Designing a minibinder for a Salmonella BRCT domain

The chemical problem at this site was to satisfy three kinds of surface with one small protein. The target, a BRCT domain-containing protein from Salmonella enterica, offered a strand edge with free backbone hydrogen-bonding groups, a largely hydrophobic helix face, and polar loops bearing positive charges.

Target sequence: MDNIDEAIGIIQRLTDEGRLTIATYEVPTAPTGSKFQGKGVLFTGIRDAQLETQIIAEGGEIKSGISSAVHILVCKDVNTSSGKAKKAREMGIEIIDVLELRRRLL

Starting binder, 73 residues: SNKKIPYLELDPEKDDPELERFADILKDEENKKKFKKVILMLYKKQGLPSDEEMASDFIDTFIDIVDDHKSKQ

Folding the sequences together gives this model.
Amino acid sequence: MDNIDEAIGIIQRLTDEGRLTIATYEVPTAPTGSKFQGKGVLFTGIRDAQLETQIIAEGGEIKSGISSAVHILVCKDVNTSSGKAKKAREMGIEIIDVLELRRRLL
Amino acid sequence: SNKKIPYLELDPEKDDPELERFADILKDEENKKKFKKVILMLYKKQGLPSDEEMASDFIDTFIDIVDDHKSKQ
Repeated sequence: MDNIDEAIGIIQRLTDEGRLTIATYEVPTAPTGSKFQGKGVLFTGIRDAQLETQIIAEGGEIKSGISSAVHILVCKDVNTSSGKAKKAREMGIEIIDVLELRRRLL
Repeated sequence: SNKKIPYLELDPEKDDPELERFADILKDEENKKKFKKVILMLYKKQGLPSDEEMASDFIDTFIDIVDDHKSKQ
């Protein structure tokens, strides 16, 4: 069988090992603030439900890929060499770490 | 009330060549399309909201977390 059966097997292995979880977060239907109004935010190397919810509440939008709609890339370490970070530097997209993101949400 | 959104939490392992190879396989658009169908079925079986964008988010998050982990080695 092809890549589909292999994919199911890998997902099952990671789940059995406790390394893969499908989590959920809640988003408000309308923003209650404007600190991130008009800002597209992309995460690399992490996802954080509380921070993402707060960004959306402040008028921001969480993006799933790098594009001209992304204004801020959030990472664990601003020196990361992930593919998203490399493209962000090439495009001049602002890169911040989680501490700076938390400061902007205050 | 608010809308529930699923997302992937993944713990990459420093020495997991199978995980790294699979993440590279998923970068191909045809493989990504096939895997999206698996993710949609998984969300439906768990009673979670699902659509094409959510399945894409799962896959992109998977690739990103593995790639970021590799970049630290």

The binder laid a strand along that edge and set three helices around it. All structures and binding effects here were predicted by computer, and none was measured. A script chose the swaps, building each candidate on the working design, the best one up to that point. Swapped residues always belong to the binder, and the partners they touched to the target.

1. We began with leucine 10 to phenylalanine and aspartate 11 to threonine. Leu10 had packed on the target's Leu20, while Asp11 lay against Arg19 and bonded to it through the backbone. Computed binding went down. Phe10 still met Leu20, but Thr11 kept only the backbone pairing with Arg19. The thinner contact or the bulkier ring may have been responsible.

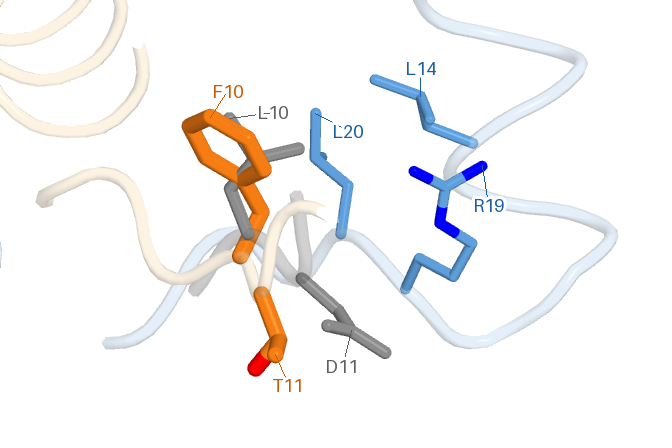
Leucine 10 to phenylalanine and aspartate 11 to threonine near Leu14, Arg19 and Leu20, with old side chains gray, new ones orange and target residues blue. These views use one predicted model apiece and draw its polar contacts as dashes; some don't hold up in repeat predictions, and the text doesn't count them.

2. Next came leucine 10 to tyrosine, at the same Leu20 contact, with phenylalanine 35 to leucine, where the ring had rested on the target's Ala7 and Ile11. Computed binding went down sharply. The complex could not be placed reliably, so there were no new contacts to interpret.

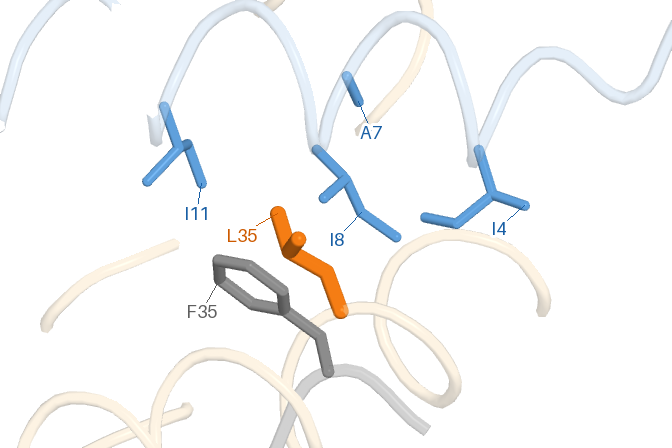
Phenylalanine 35 to leucine, with the target's Ile4, Ala7, Ile8 and Ile11.

3. This candidate combined lysine 3 to isoleucine with aspartate 57 to glycine. Lys3 had paired its backbone with the target's Val27, and Asp57 had formed a salt bridge with Arg47. Computed binding went down a long way. Ile3 kept the pairing and added Thr29, whereas Gly57 only grazed Ser64. Losing the bridge, and putting flexible glycine in a helix, seemed the likelier costs.

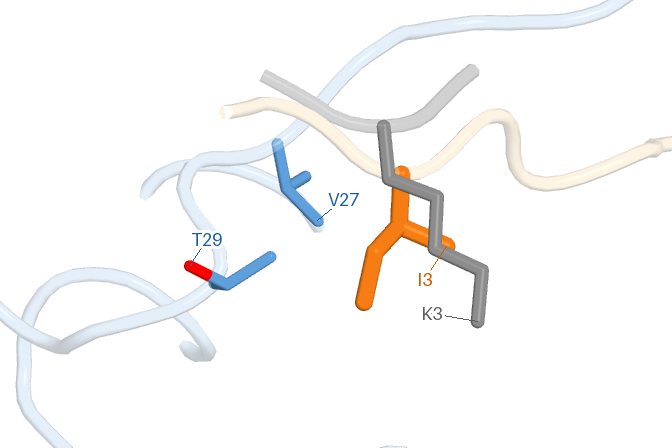
Lysine 3 to isoleucine, beside the target's Val27 and Thr29.

4. The swaps here were proline 6 to alanine and phenylalanine 22 to leucine. Pro6 had brushed the target's strand from Ile22 to Thr24, and Phe22 had covered Ala7 and Ile10. Computed binding went up, and this became the working design. Ala6 remained peripheral, while Leu22 also reached Ile11. Leucine may have fitted the helix face better, or alanine may have suited the strand better than proline.

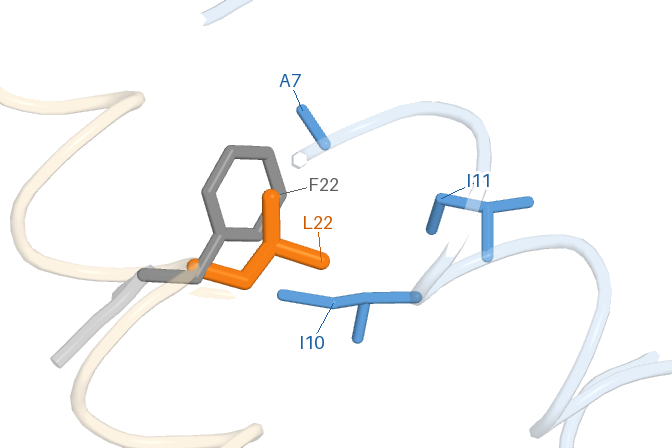
Phenylalanine 22 to leucine, with the target's Ala7, Ile10 and Ile11.

5. Valine 38 to alanine came with aspartate 57 to glutamate. Val38 had leaned on the target's Ile8, and Asp57 had bridged to Arg47. The drop in computed binding was large. Both contacts survived, so they explained little. Perhaps the longer acid held the binder differently, or alanine left a hollow.

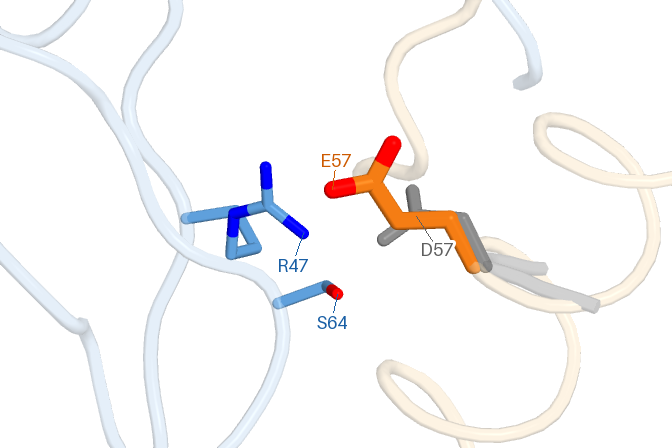
Aspartate 57 to glutamate, near the target's Arg47 and Ser64.

6. Then came isoleucine 5 to valine and lysine 72 to alanine. Ile5 had paired with the backbone of the target's Tyr25 and packed on Tyr25 and Val27, while Lys72 sat near the like-charged Lys76. Computed binding went down. Val5 kept Tyr25 but lost Val27, and Ala72 made no lasting contact. The lost packing possibly outweighed any relief from repulsion.

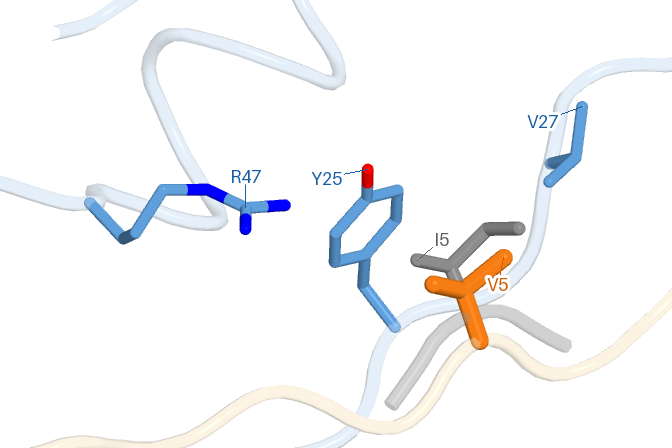
Isoleucine 5 to valine, with the target's Tyr25, Val27 and Arg47.

7. Proline 17 to lysine was paired with glutamate 18 to aspartate. Pro17 had no regular partner, while Glu18 packed on the target's Ile10 and Arg13 and formed a salt bridge with the arginine. Here computed binding went down. Lys17 found no partner, and Asp18 kept the bridge but no longer packed on Arg13. The binder's Asp16 also lost its bridge to Arg13, suggesting a disturbed charge cluster.

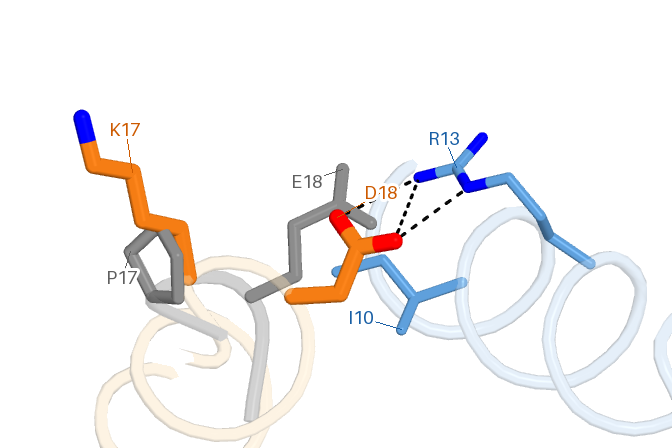
Glutamate 18 to aspartate and proline 17 to lysine, with the target's Ile10 and Arg13.

8. This candidate carried leucine 8 to proline and phenylalanine 62 to leucine. Leu8 had rested on the target's Leu20, and Phe62 on Leu14. Computed binding went up, so both swaps joined the working design. Pro8 and Leu62 only skimmed the target, but the binder's Arg21 and Ile25 gained packing on the target's Ile10 and Ala7. Less bulk may have let the binder's first helix settle closer.

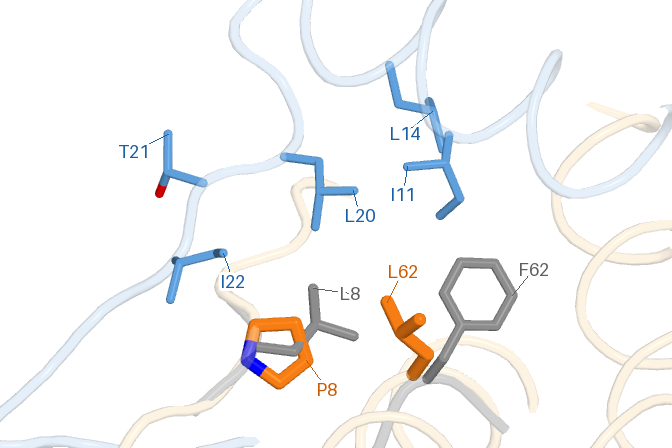
Leucine 8 to proline and phenylalanine 62 to leucine, with the target's Ile11, Leu14, Leu20, Thr21 and Ile22.

9. Aspartate 24 to glutamate changed a residue with no stable target contact, and threonine 61 to aspartate changed one that packed on Arg47 and hydrogen-bonded to it. Computed binding went down steeply. Glu24 stayed unengaged, and Asp61 made a salt bridge with Arg47 but lost the packing. Another acid between the binder's Asp57 and Asp64 may have crowded too much negative charge together.

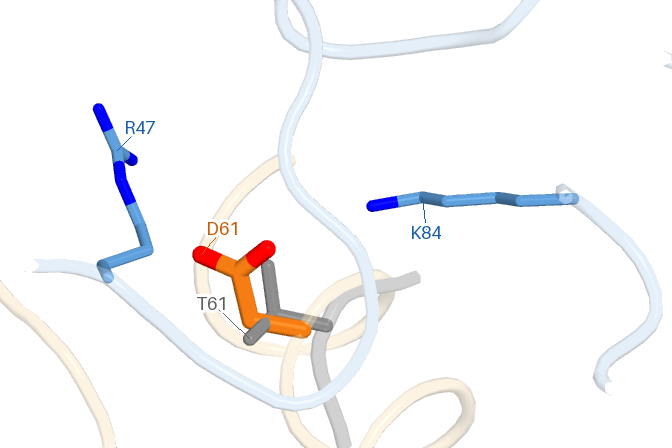
Threonine 61 to aspartate, with the target's Arg47 and Lys84.

10. Threonine 61 to aspartate, at the Arg47 contact, now came with leucine 62 to phenylalanine. Leu62 had lightly touched the target's Ile11 and Leu20. Computed binding went far down. Asp61 bridged to Arg47 and Phe62 packed on Leu20, yet the binder's Lys3 and Ile5 lost their packing on the target's Val27. The local gains apparently came at the expense of fit along the strand.

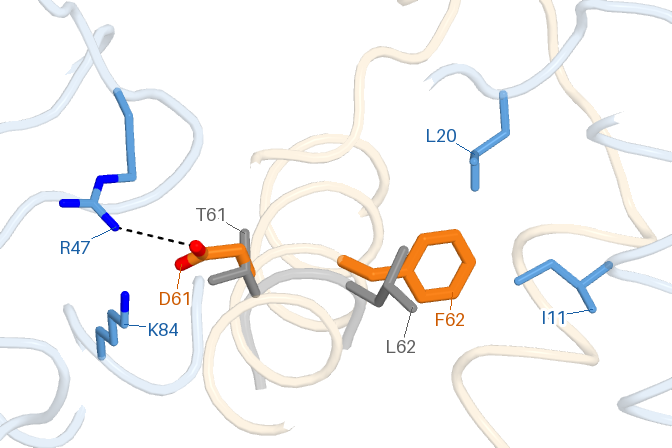
Threonine 61 to aspartate and leucine 62 to phenylalanine, with the target's Ile11, Leu20, Arg47 and Lys84.

11. Lysine 4 to isoleucine accompanied leucine 62 to phenylalanine. Lys4 had lain against the target's Glu26, and Leu62 had skimmed Ile11 and Leu20. Computed binding went down. The binder shifted, leaving both new side chains in only faint contact, and its Lys3 replaced Ile5 as backbone partner of the target's Tyr25. That slip in strand register was a plausible cause.

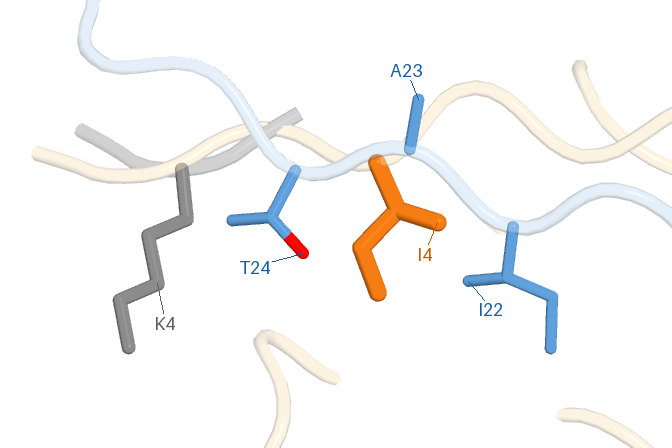
Lysine 4 to isoleucine near the target's Ile22, Ala23 and Thr24, with the old binder laid onto the new pose.

12. Leucine 22 to glutamate and phenylalanine 58 to valine followed. Leu22 had covered the target's Ala7, Ile10 and Ile11, and Phe58 had packed on Ile22. Computed binding went down heavily. Glu22 kept Ile10 and bridged to Arg13, while Val58 merely brushed Leu20. A salt bridge was probably poor compensation for the lost hydrophobic cover.

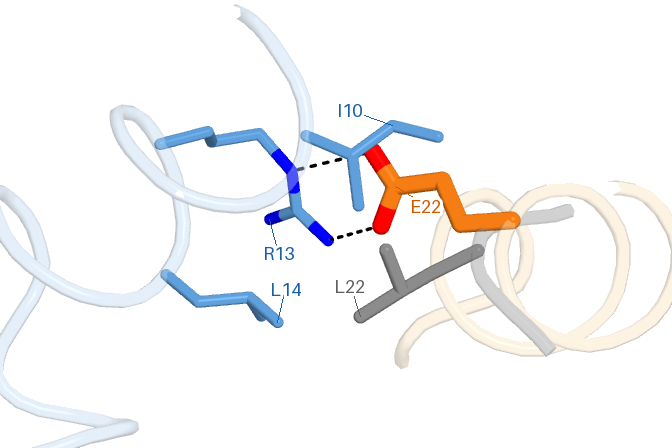
Leucine 22 to glutamate near the target's Ile10, Arg13 and Leu14, with the old binder superposed on the new pose.

13. Serine 50 to valine, in a loop without lasting target contact, was joined to threonine 61 to aspartate, at the residue holding Arg47. Down went computed binding, by a wide margin. Val50 found no partner, and Asp61 again traded packing for a salt bridge. The same result alongside different swaps made Asp61 the leading suspect.

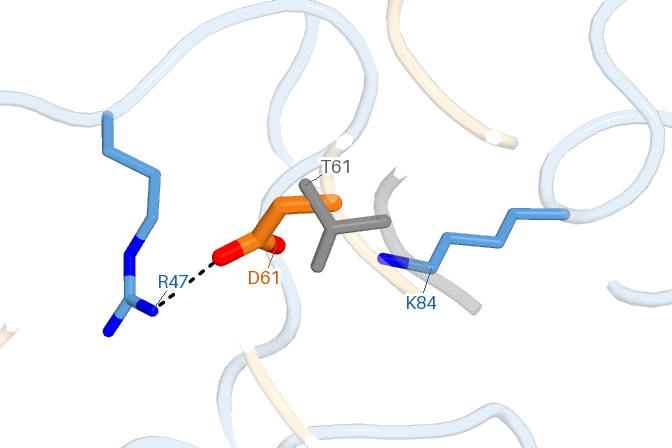
Threonine 61 to aspartate, shown beside the target's Arg47 and Lys84.

14. This candidate had aspartate 57 to glycine and serine 71 to alanine. Asp57 had bridged to the target's Arg47, while Ser71 hydrogen-bonded to Thr80 and packed on Ser81. Computed binding went down greatly. Both replacements made only glancing contact, so the binder's third helix had probably lost polar anchoring toward each end.

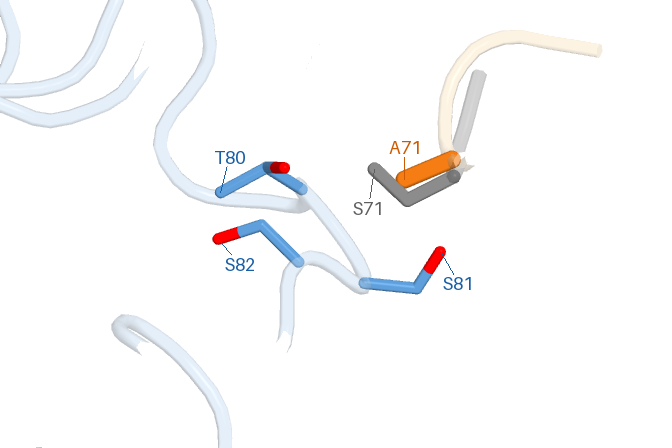
Serine 71 to alanine, with the target's Thr80, Ser81 and Ser82.

15. Alanine 6 to lysine came with aspartate 57 to asparagine. Ala6 had grazed the target's strand around Ala23, and Asp57 had paired with Arg47. The result was a large fall in computed binding. Lys6 packed on Ile22, and Asn57 bonded to the backbone of Ser64 in place of the bridge. Taken with glycine and glutamate, this suggested that position 57 needed both aspartate's charge and its length.

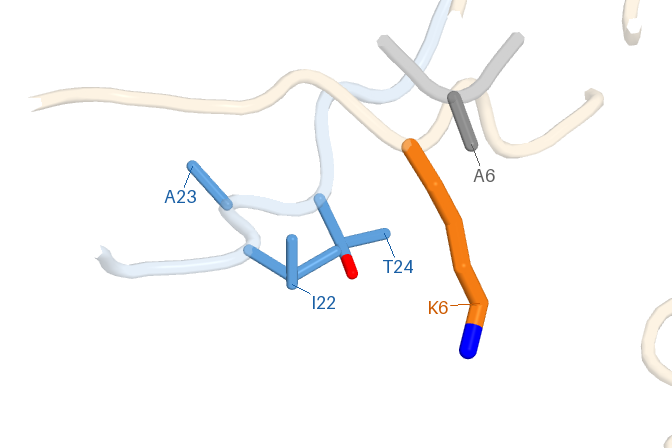
Alanine 6 to lysine, near the target's Ile22, Ala23 and Thr24.

16. Threonine 61 to aspartate, at the Arg47 contact, was combined with aspartate 64 to serine. Asp64 had hydrogen-bonded to the target's Thr44 and the Gly45 backbone, and bridged to Lys84. Computed binding went down sharply. Asp61 bridged to Arg47, but Ser64 barely reached Lys84. Dismantling that network probably hurt, though every candidate with Asp61 had fared poorly.

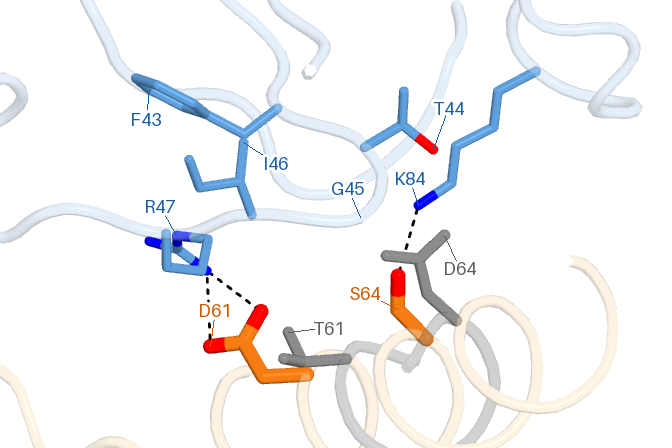
Aspartate 64 to serine and threonine 61 to aspartate, with the target's Thr44, Gly45, Arg47 and Lys84.

17. The next swaps were leucine 19 to glutamine and arginine 21 to glutamine. Leu19 had packed on the target's Leu14, while Arg21 bridged to Glu6, bonded to Asn3 and lay on Ile10. Computed binding went down a great deal. Gln19 stayed on Leu14 and bonded to the Arg19 backbone, and Gln21 kept Ile10 and a hydrogen bond to Glu6. Neutral amides seemed weak substitutes for a hydrophobic contact and a charge pair.

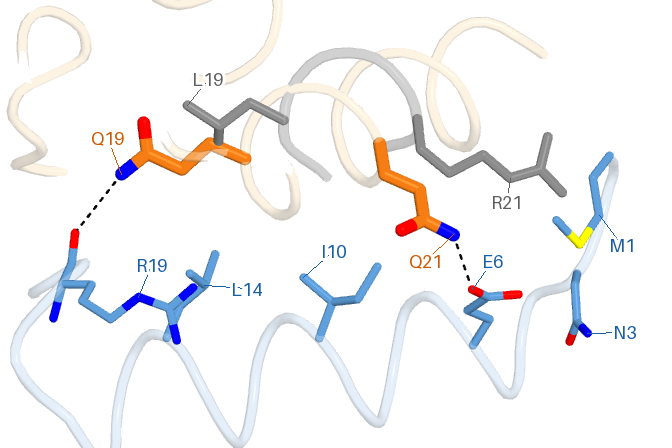
Arginine 21 to glutamine and leucine 19 to glutamine, with the target's Asn3, Glu6, Ile10, Leu14 and Arg19.

18. Phenylalanine 58 to leucine was tried with aspartate 68 to glutamine. Phe58 had rested on the target's Ile22, while Asp68 lay on Gly45, bridged to Lys76 and bonded to Thr80. Computed binding went steeply down. Leu58, like valine earlier, only grazed Leu20, and Gln68 retained just the Gly45 contact. Either the missing ring or the missing charge could have accounted for it.

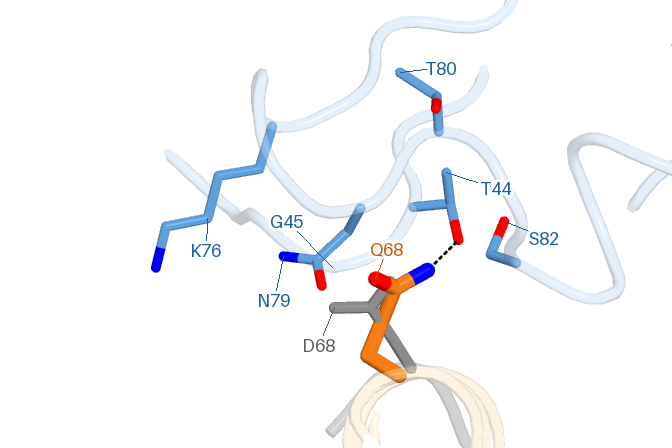
Aspartate 68 to glutamine, with the target's Thr44, Gly45, Lys76 and Thr80.

19. Asparagine 31 to tyrosine came with serine 71 to threonine. Asn31 had packed on the target's Ile4, and Ser71 had engaged Thr80 and Ser81. Computed binding went down substantially. Tyr31 lay on Asn3 instead, and Thr71 lost the Thr80 hydrogen bond, as alanine had. That bond may have required a small, unbranched side chain with a hydroxyl.

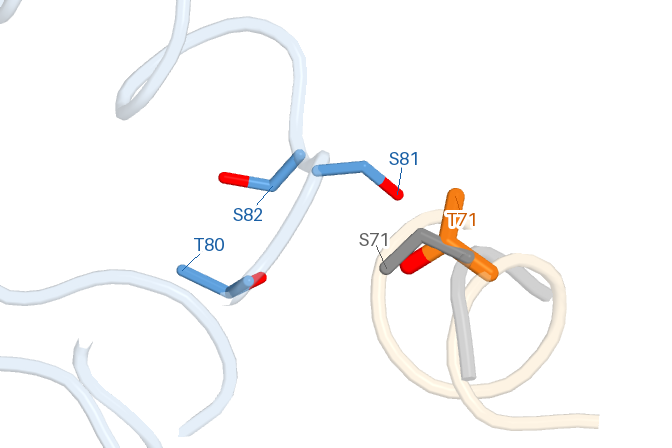
Serine 71 to threonine, beside the target's Thr80, Ser81 and Ser82.

The best design was therefore candidate 8, carrying proline 6 to alanine, leucine 8 to proline, phenylalanine 22 to leucine and phenylalanine 62 to leucine. Its computed binding was far above that of the start, and its interface was predicted with confidence.

Final sequence: SNKKIAYPELDPEKDDPELERLADILKDEENKKKFKKVILMLYKKQGLPSDEEMASDFIDTLIDIVDDHKSKQ

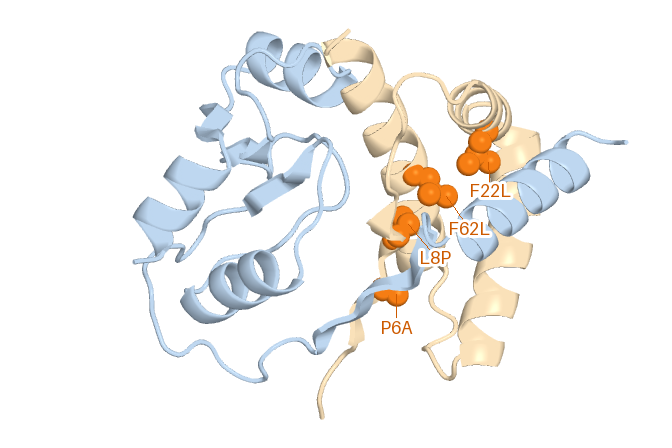
The whole final complex, with the target pale blue, the binder pale orange and the side chains that differ from the start as orange spheres.

So what did this target want? Because swaps came in pairs, the preferences at single positions remained inferences. The predictions favored a binder strand held in register through the backbones of Lys3, Ile5, Tyr7, Glu9 and Asp11, with Ile5 long enough to reach the target's Val27. Against the target's helix, they favored hydrophobic binder residues at 10, 19, 22, 35 and 38, flanked by Asp16, Glu18 and Arg21 as charge partners. Leucine was preferred to an aromatic ring at binder positions 10, 22 and 62, whereas 58 appeared to need phenylalanine to cover the target's Ile22.

Along the binder's third helix, the predictions favored aspartates at 57, 64 and 68, facing the target's Arg47, Lys84 and Lys76, with threonine at 61 and serine at 71 supplying hydrogen bonds. They disfavored neutralizing those acids, lengthening Asp57, adding an acid at 61, or trading hydrophobic packing for a new polar contact.